Antibody Fv variants against a Pluralibacter copper-binding protein

The starting design is an antibody Fv that sits with both chains on a copper-binding protein from Pluralibacter. The target shown may be a single domain of that protein.

Target sequence: MTSAHAETSASAQPQPAAAVYRIHGVVKATAPGAVTLAHEAVPELQWPAMTMPFTLASGLTPPPLKVDQAVEADVSLVDGRYVITAIRPRG

Starting design: VH: EVQLVESGAEVKKPGSSVKVSCKASGYIPINSNTHWVRQAPGQGLEWMGGIVNSLGIPYYAQKFQGRVTITADESTSTAYMELSSLRSEDTAVYYCARYVLLSKTYKVVWGQGTTVTVSS VL: QSALTQPASVSGSLGQSVTISCTGTSSNIGRLGYVSWYQQHPGKAPNLMIYETNRASGVSNRFSGSKSGNTASLTISGLQAEDEADYYCSSWDSSEGEVFGGGTKLTVL

Structure prediction before any mutation:
């Protein structure tokens, strides 16, 4: 059982809301705590369409994801990583 | 303030390669990307590709796929672009640019440009 | 062979306004948006003026951007001598990444 860490206590003050980027893509791989997306361009991040891995936020329970499934994901930069905070099937 | 300094001018023969460096100094946002844009004499701007600095994930314009390699060394805050199989039409000024989101503003910081001349 | 089409040149008198157009396609300006405008003086690196319809940090309110359909426009009011430069638009393309216009030389008369 992992316990609460002192660094969590040290950052107890509210932090500014992180910017959230909505990303559209296709699932290419899944792994514990991670998903690889072939995503459309994300102009807000100056990214072209490309395939890259994303970390799933701690505590996120995504819906079942299949390879080649179209998805929409909410992504934030957390501690130097691009983290999916929400993910849902697309249409 | 972020500043980008590129390596010095290069004179190259056709068929060789060139590697341009782009060193960032000052405040370096963790989430910035580095892009490479070139400009041939008297011509416009041409995007070559870029890299997600924190992840080391490069991406390339289709025109340059297979000839360009973009890398980053986070420990020295330096990005690199290597262009192989040089031709005379690759003669250009090569810019690195870093995209930075500051609060409610957006900034693109450019290097000073590296002149690469390809001639026999 | 620019993916975005700009006029090769435009001119205006001191104190007047000029508009520079930038026309793309439904795979870039028309779909993804995020049109940027860059100013470049001779021998210098480009400088970001407009991203989408917002001015970049430190840019005079004489510069404004607009976008409709596949076309973006840069308007410069109150023309000054230092506005004489090359202007490039850029956008994101669904398959090609960042694409630029061919550039527009602005002459201030």
């Amino acid at each position: 059982m992992t316990s609460a860490h002192a660094e969590t206590s040290a950052s107890a003050q509210p932090q500014p809301a992180a910017a959230v980027y909505r990303i559209h893509g296709v699932v290419k791989a899944t792994a514990p705590g991670a998903v690889t997306l072939a995503h459309e361009a994300v102009p807000e991040l100056q990214w072209p369409a490309m395939t890259m891995p994303f970390t799933l936020a701690s505590g996120l329970t995504p819906p079942p994801l299949k390879v080649d499934q179209a998805v929409e994901a909410d992504v934030s930069l957390v501690d130097g990583r691009y983290v999916i905070t929400a993910i849902r099937p697309r249409g | 303030e972020v500043q980008l300094v590129e390596s010095g001018a290069e004179v190259k023969k056709p068929g060789s390669s060139v590697k341009v460096s782009c060193k960032a100094s000052g405040y370096i946002p963790i989430n910035s990307n580095t892009h490479w844009v070139r400009q041939a004499p008297g011509q416009g701007l041409e995007w070559m590709g870029g890299i997600v600095n924190s992840l080391g994930i490069p991406y390339y314009a289709q025109k340059f796929q297979g000839r360009v390699t973009i890398t980053a060394d986070e420990s020295t805050s330096t990005a690199y672009m290597e262009l192989s199989s040089l031709r005379s039409e690759d003669t250009a000024v090569y810019y690195c640019a870093r995209y930075v989101l500051l609060s409610k503003t957006y900034k693109v910081v450019w290097g000073q440009g590296t002149t690469v001349t390809v001639s026999s | 062979q620019s993916a975005l089409t700009q006029p090769a040149s435009v001119s205006g008198s001191l104190g007047q306004s000029v508009t520079i157009s930038c026309t793309g396609t439904s795979s870039n300006i028309g779909r993804l948006g995020y049109v940027s405008w860059y100013q470049q003086h001779p021998g210098k690196a480009p400088n970001l003026m407009i991203y989408e319809t917002n001015r970049a940090s430190g840019v005079s309110n004489r510069f404004s951007g607009s976008k409709s359909g596949n076309t973006a426009s840069l308007t410069i009011s109150g023309l000054q001598a230092e506005d004489e430069a090359d202007y490039y638009c850029s956008s994101w393309d669904s398959s090609e990444g960042e694409v630029f216009g061919g550039g527009t030389k602005l002459t201030v008369l």

Numbering is sequential along each chain and follows no antibody scheme. The interface centres on target Q46, which meets heavy-chain H35, Y59, Y99 and Y106 and light-chain W92. On one side, CDR-L1 faces target E40, P43 and E44. On the other, CDR-H2 covers target W47, P48, M50, M52 and Y82, while CDR-H1 reaches target L77 and G80.

All structures and effects here are computed predictions, with no experiment behind them. Each step makes a swap in the working design, the best variant so far, and is compared with it.

Step 1. Light-chain Y34K is predicted to boost binding. The tyrosine in CDR-L1 lies against target P43 and E44. Lysine keeps the proline contact and forms a salt bridge with E44, which suggests that a positive charge suits this acidic edge better than a neutral ring. The swap joins the working design.

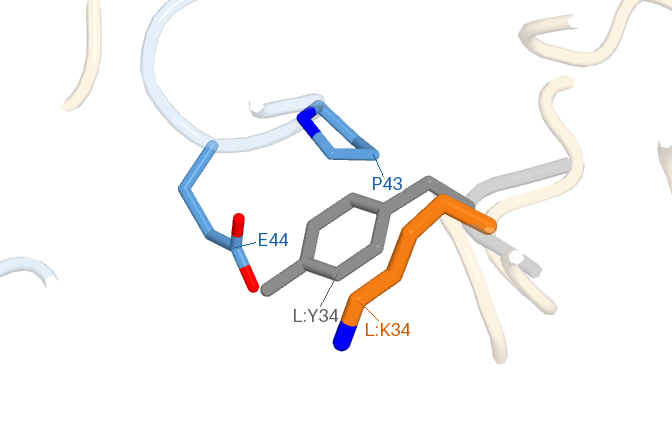
Light-chain Y34K beside target P43 and E44, with the old side chain in gray, the new one in orange and target residues in blue. Each close-up shows one of several predicted models, with close polar atoms joined by dashes; the discussion ignores those that don't recur across predictions.

Step 2. With heavy-chain V52I, the modelled interaction gets stronger. Valine at this CDR-H2 position rests on target W47, and isoleucine reaches target M52 as well. The extra carbon probably fills more of the hydrophobic patch while preserving valine's branching next to the backbone. This swap is carried forward.

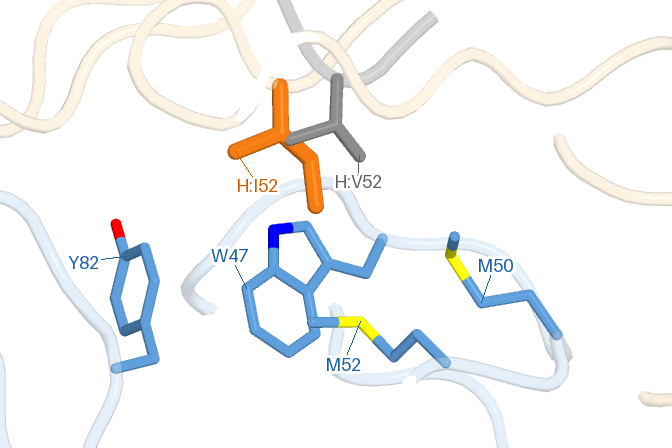
Heavy-chain V52I with target W47, M50, M52 and Y82.

Step 3. The predicted effect of light-chain R31N is negative. Arginine in CDR-L1 forms a salt bridge with target E40, whereas the shorter, neutral asparagine finds no lasting partner. The light-chain K34 salt bridge also goes, as does a hydrogen bond from light-chain Y51 to the backbone of target P43, so arginine may steady this whole edge. R31 stays.

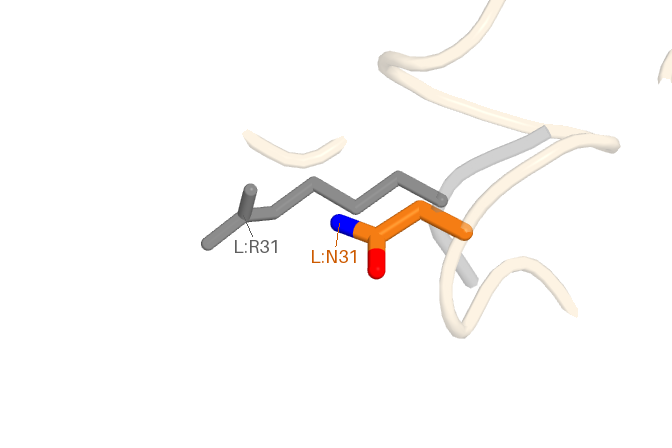
Light-chain R31N, with the old binder laid onto the new pose and no target residue near enough to draw.

Step 4. Predicted binding is much weaker with heavy-chain I52Y. Tyrosine retains the contacts with target W47 and M52 and adds Y82, but heavy-chain I57 comes off target M52 and light-chain Y51 loses its hydrogen bond. The ring seems too bulky to fit without disturbing other contacts. The working design keeps isoleucine.

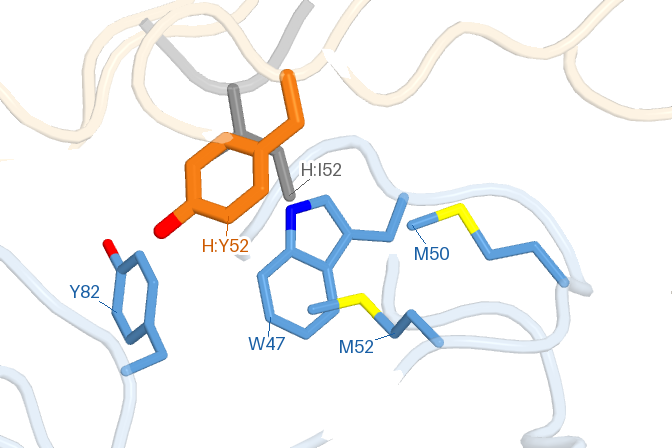
Heavy-chain I52Y with target W47, M50, M52 and Y82.

Step 5. Heavy-chain N31W leaves predicted binding about the same. Asparagine in CDR-H1 leans on target L77, and tryptophan spreads across L77, V78, G80 and Y82. The contacts do not explain why the broader coverage brings no gain. The swap is not kept.

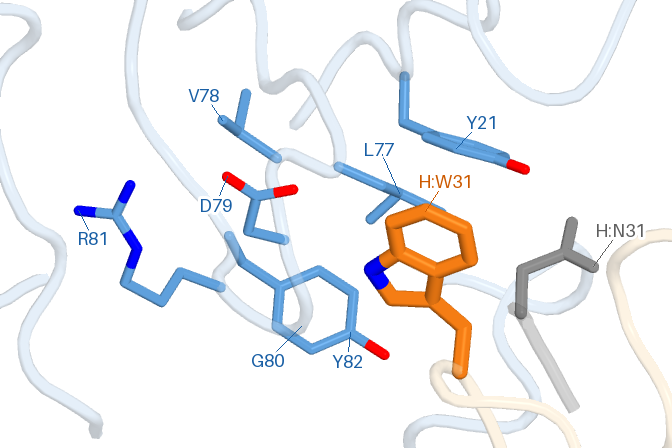
Heavy-chain N31W with target Y21 and the stretch from L77 to Y82.

Step 6. The predicted effect of heavy-chain I57L is roughly neutral. Isoleucine in CDR-H2 meets target M52, while leucine meets both M50 and M52. Methionine side chains are flexible and may accommodate either isomer at this spot. The working design retains I57.

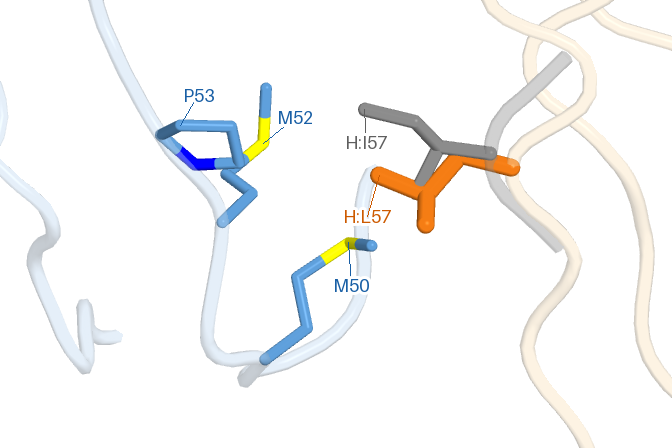
Heavy-chain I57L near target M50, M52 and P53.

Step 7. Heavy-chain L55D is predicted to diminish binding sharply. In the working design, this CDR-H2 leucine only grazes target M52, G80, R81 and Y82, yet with aspartate the Fv cannot be placed reliably on the target. A plausible cause is the cost of bringing a charge close to a largely hydrophobic surface, though there are no dependable new contacts to check this against. Leucine stays.

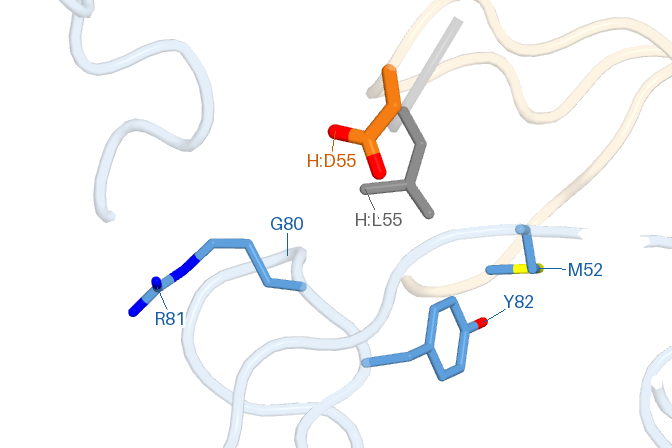
Heavy-chain L55D laid onto the earlier design's pose, with target M52, G80, R81 and Y82.

Step 8. With heavy-chain Y99E, the modelled interaction gets far weaker. The CDR-H3 tyrosine lies against target Q46 at the centre of the site, and the glutamate variant has no trustworthy binding geometry. Removing the ring and putting a charge in a sheltered spot could both contribute. The swap is dropped.

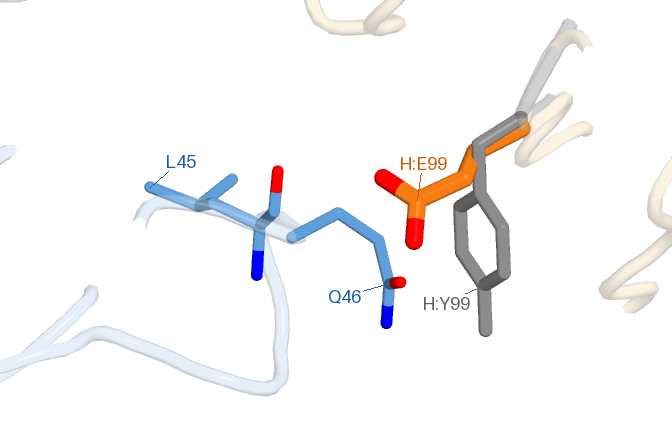
Heavy-chain Y99E laid onto the earlier design's pose, with target L45 and Q46.

Step 9. Light-chain L32Y has a positive predicted effect. Leucine in CDR-L1 hardly reaches target A41 and P43, whereas tyrosine settles against both, in keeping with the way aromatic rings often stack on proline. Across the interface, heavy-chain N31 gains a hydrogen bond to the backbone of target G80, and heavy-chain I52 and S54 come to rest on target Y82 and G80, respectively. The ring may therefore help seat the whole Fv. It joins the working design.

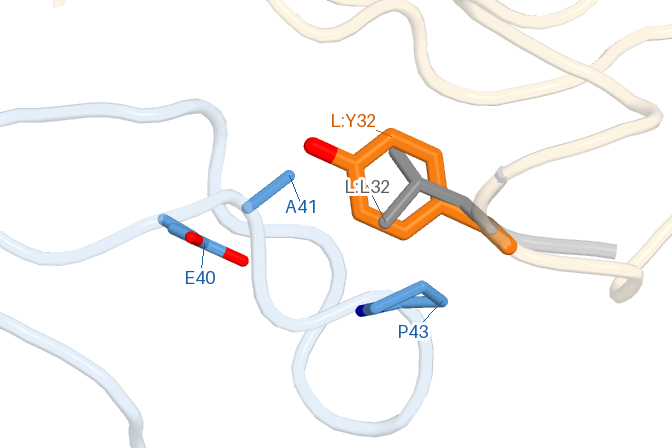
Light-chain L32Y beside target E40, A41 and P43.

Step 10. Heavy-chain N33S makes predicted binding weaker. Asparagine in CDR-H1 hydrogen-bonds to the backbone of target L45 and Q46, and serine, apparently too short, only brushes them. Heavy-chain I30 picks up target L77, but heavy-chain N31 lets go of target L77 and G80, and heavy-chain I52 leaves target Y82. N33 is retained.

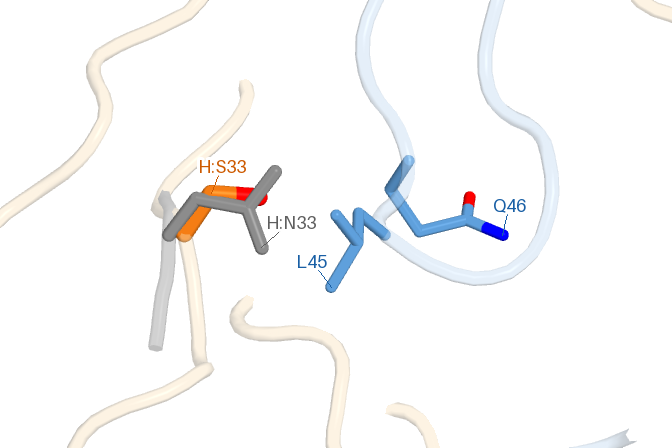
Heavy-chain N33S with target L45 and Q46, the old binder laid onto the new pose.

Step 11. The predicted effect of light-chain R31G is strongly negative. The salt bridge to target E40 disappears with nothing in its place. Heavy-chain N31 and Y106 lose their hydrogen bonds to target G80 and Q46, and heavy-chain I52 loses target Y82. Asparagine also gives up the salt bridge, so glycine's larger cost may come from added flexibility in CDR-L1. Arginine stays.

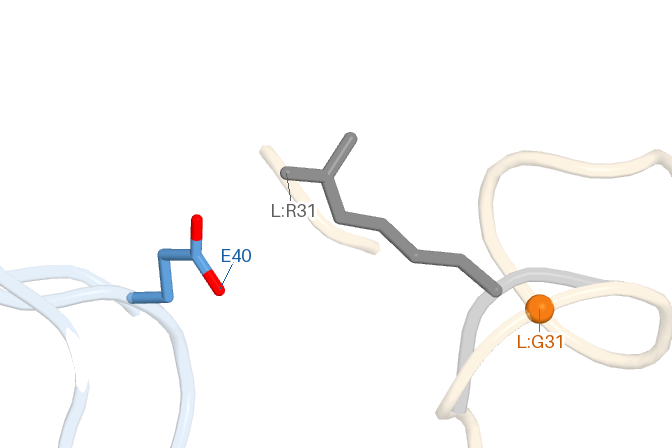
Light-chain R31G with target E40.

Step 12. Heavy-chain I52E is predicted to diminish binding greatly. Glutamate still lies against target W47 and Y82, and even hydrogen-bonds to Y82, but it drops isoleucine's contact with target M52. The Fv shifts, bringing light-chain K34 against target E44 while heavy-chain N31 and S54 detach from target G80. The new hydrogen bond probably cannot repay the cost of a charge in this nonpolar patch. The swap is discarded.

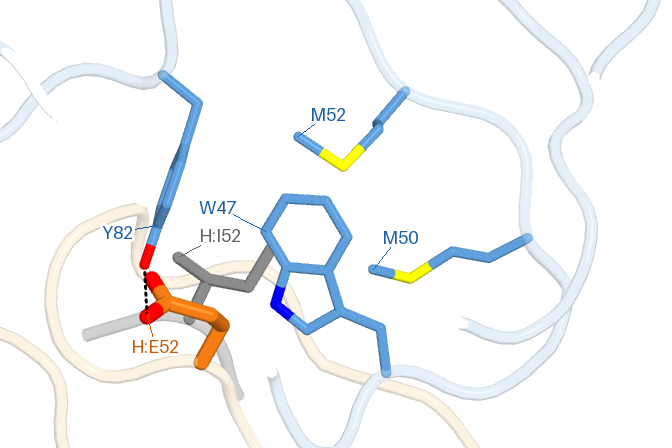
Heavy-chain I52E with target W47, M50, M52 and Y82.

Step 13. The modelled interaction gets weaker with heavy-chain Y106W. Tyrosine in CDR-H3 both rests on target Q46 and hydrogen-bonds to it, while tryptophan merely skims target E44. Heavy-chain contacts with target G80 and Y82 are lost too. The larger ring lacks the hydroxyl and seems unable to take up the same position, and the working design keeps Y106.

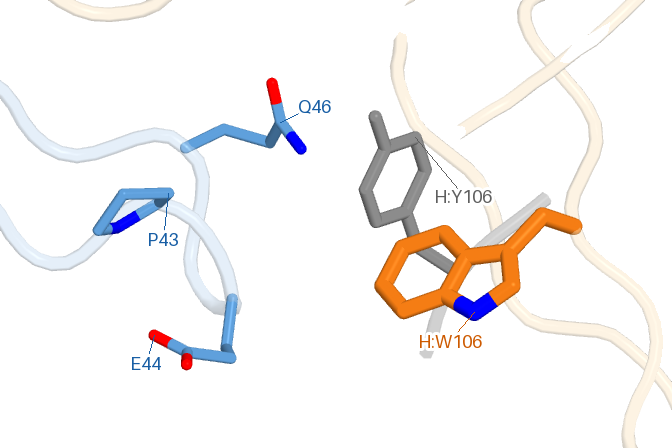
Heavy-chain Y106W near target P43, E44 and Q46.

Step 14. Heavy-chain L101Y has a negative predicted effect. The CDR-H3 leucine makes a hydrophobic contact with target L45, which tyrosine trades for a glancing touch on target E44. The Fv moves, with heavy-chain I30 gaining target L77 as contacts at target G80 and Y82 fall away. A compact aliphatic side chain appears to fit better here, and leucine stays.

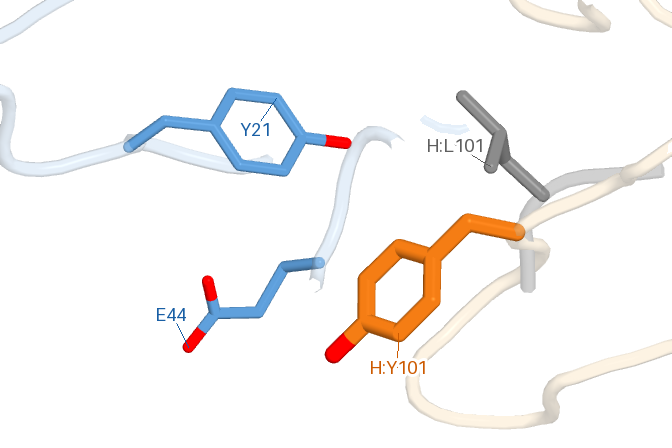
Heavy-chain L101Y with target Y21 and E44, the old binder laid onto the new pose.

Step 15. With heavy-chain Y59E, predicted binding is far weaker. Glutamate preserves this CDR-H2 position's contacts with target P48 and M50 but lacks tyrosine's hydrogen bond to the backbone of target Q46. Heavy-chain H35 also stops packing against Q46, and heavy-chain N31 loses target L77 and G80. Tyrosine's reach and its ability to donate a hydrogen bond likely matter, and the charge may add to the penalty. The swap is not kept.

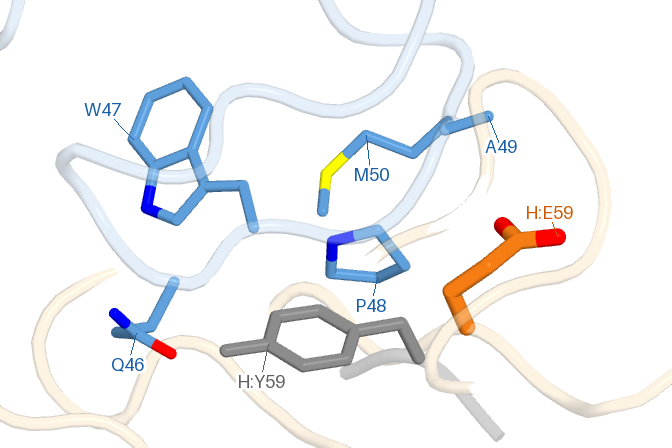
Heavy-chain Y59E along the target stretch from Q46 to M50.

Step 16. Heavy-chain S54W is predicted to diminish binding. The small CDR-H2 serine sits against target G80 and hydrogen-bonds to its backbone. Tryptophan makes no consistent contact, and the Fv shifts, separating heavy-chain N31 from target G80 and heavy-chain I52 from target Y82. There is probably little room for a large ring so near the target backbone. Serine is retained.

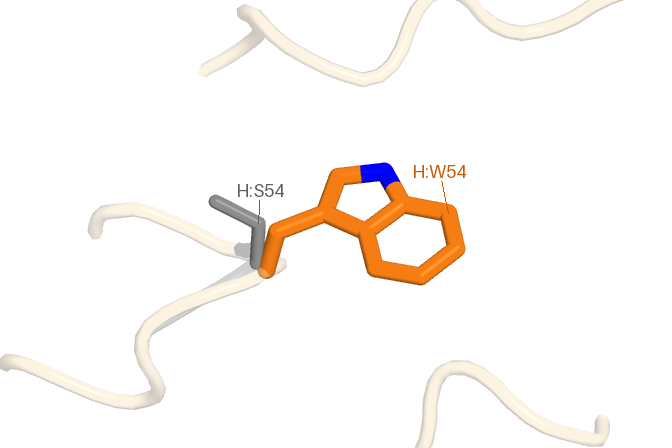
Heavy-chain S54W, with the old binder laid onto the new pose and no target residue near enough to draw.

Step 17. Heavy-chain I52S makes the modelled interaction much weaker. Isoleucine spans target W47, M52 and Y82, and with serine the placement of the Fv becomes uncertain. A small polar side chain presumably leaves that hydrophobic space unfilled. The working design is unchanged.

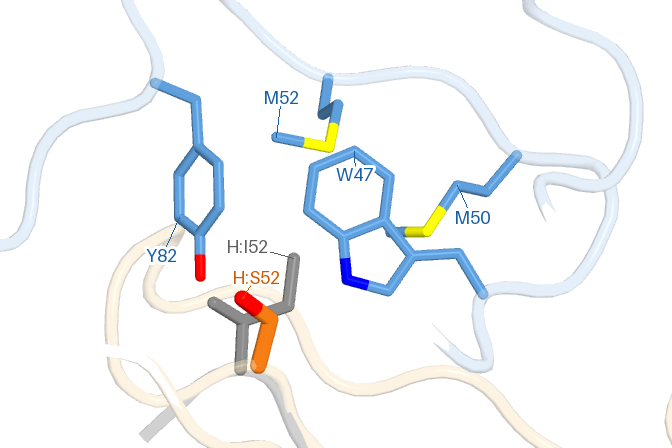
Heavy-chain I52S laid onto the earlier design's pose, with target W47, M50, M52 and Y82.

Step 18. The predicted effect of heavy-chain I52L is strongly negative. Leucine holds target W47 and M52 but misses Y82. Heavy-chain N31 and S54 lose their hold on target G80, although light-chain K34 gains packing against target E44. Since leucine and isoleucine are alike in size and hydrophobicity, so large an effect points to shape, perhaps the position of the branch. Isoleucine stays.

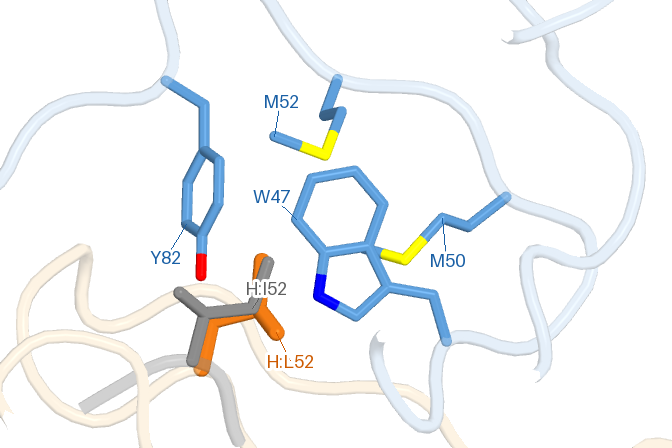
Heavy-chain I52L with target W47, M50, M52 and Y82.

The best design overall is the working design from step 9, which combines heavy-chain V52I with light-chain L32Y/Y34K. Its predicted binding is far stronger than that of the starting design, and its interface is modelled with confidence.

Final design: VH: EVQLVESGAEVKKPGSSVKVSCKASGYIPINSNTHWVRQAPGQGLEWMGGIINSLGIPYYAQKFQGRVTITADESTSTAYMELSSLRSEDTAVYYCARYVLLSKTYKVVWGQGTTVTVSS VL: QSALTQPASVSGSLGQSVTISCTGTSSNIGRYGKVSWYQQHPGKAPNLMIYETNRASGVSNRFSGSKSGNTASLTISGLQAEDEADYYCSSWDSSEGEVFGGGTKLTVL

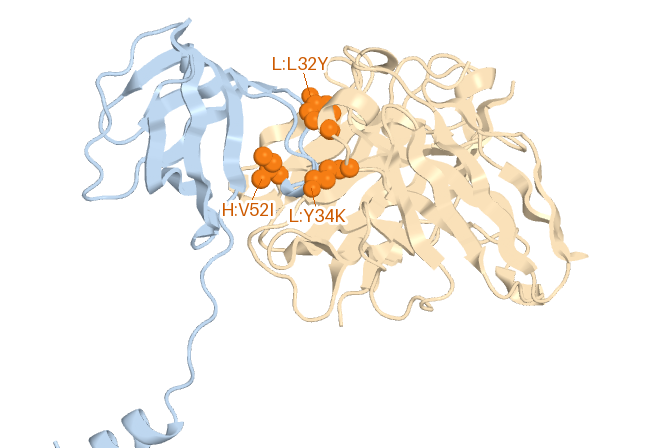
The whole final complex, with the target in pale blue, the binder in pale orange and the side chains that differ from the start as orange spheres.

At the centre of the site, the predictions favor surrounding target Q46 with aromatic rings and well-placed hydrogen bonds. That means tyrosines at heavy-chain 59, 99 and 106, an asparagine at heavy-chain 33 to reach the target backbone, and a leucine at heavy-chain 101 against target L45. Heavy-chain H35 and light-chain W92 also line this centre, though no swap tests them.

At the acidic edge, the predictions favor long, positive side chains, with light-chain R31 paired to target E40 and light-chain K34 to target E44. Between them, a tyrosine at light-chain 32 covers target A41 and P43. On the hydrophobic side, they favor isoleucine at heavy-chain 52 against target W47, M52 and Y82, nonpolar residues at heavy-chain 55 and 57, and a small hydrogen-bonding residue at heavy-chain 54 beside target G80. Heavy-chain 57 tolerates leucine and heavy-chain 31 tolerates tryptophan, neither with a predicted gain.

The predictions weigh against acidic residues at heavy-chain 52, 55, 59 and 99, bulkier rings at heavy-chain 54, 101 and 106, and shorter side chains at heavy-chain 33 and light-chain 31. They also favor an exact fit at heavy-chain 52, where tyrosine, serine and even leucine all carry a large predicted cost.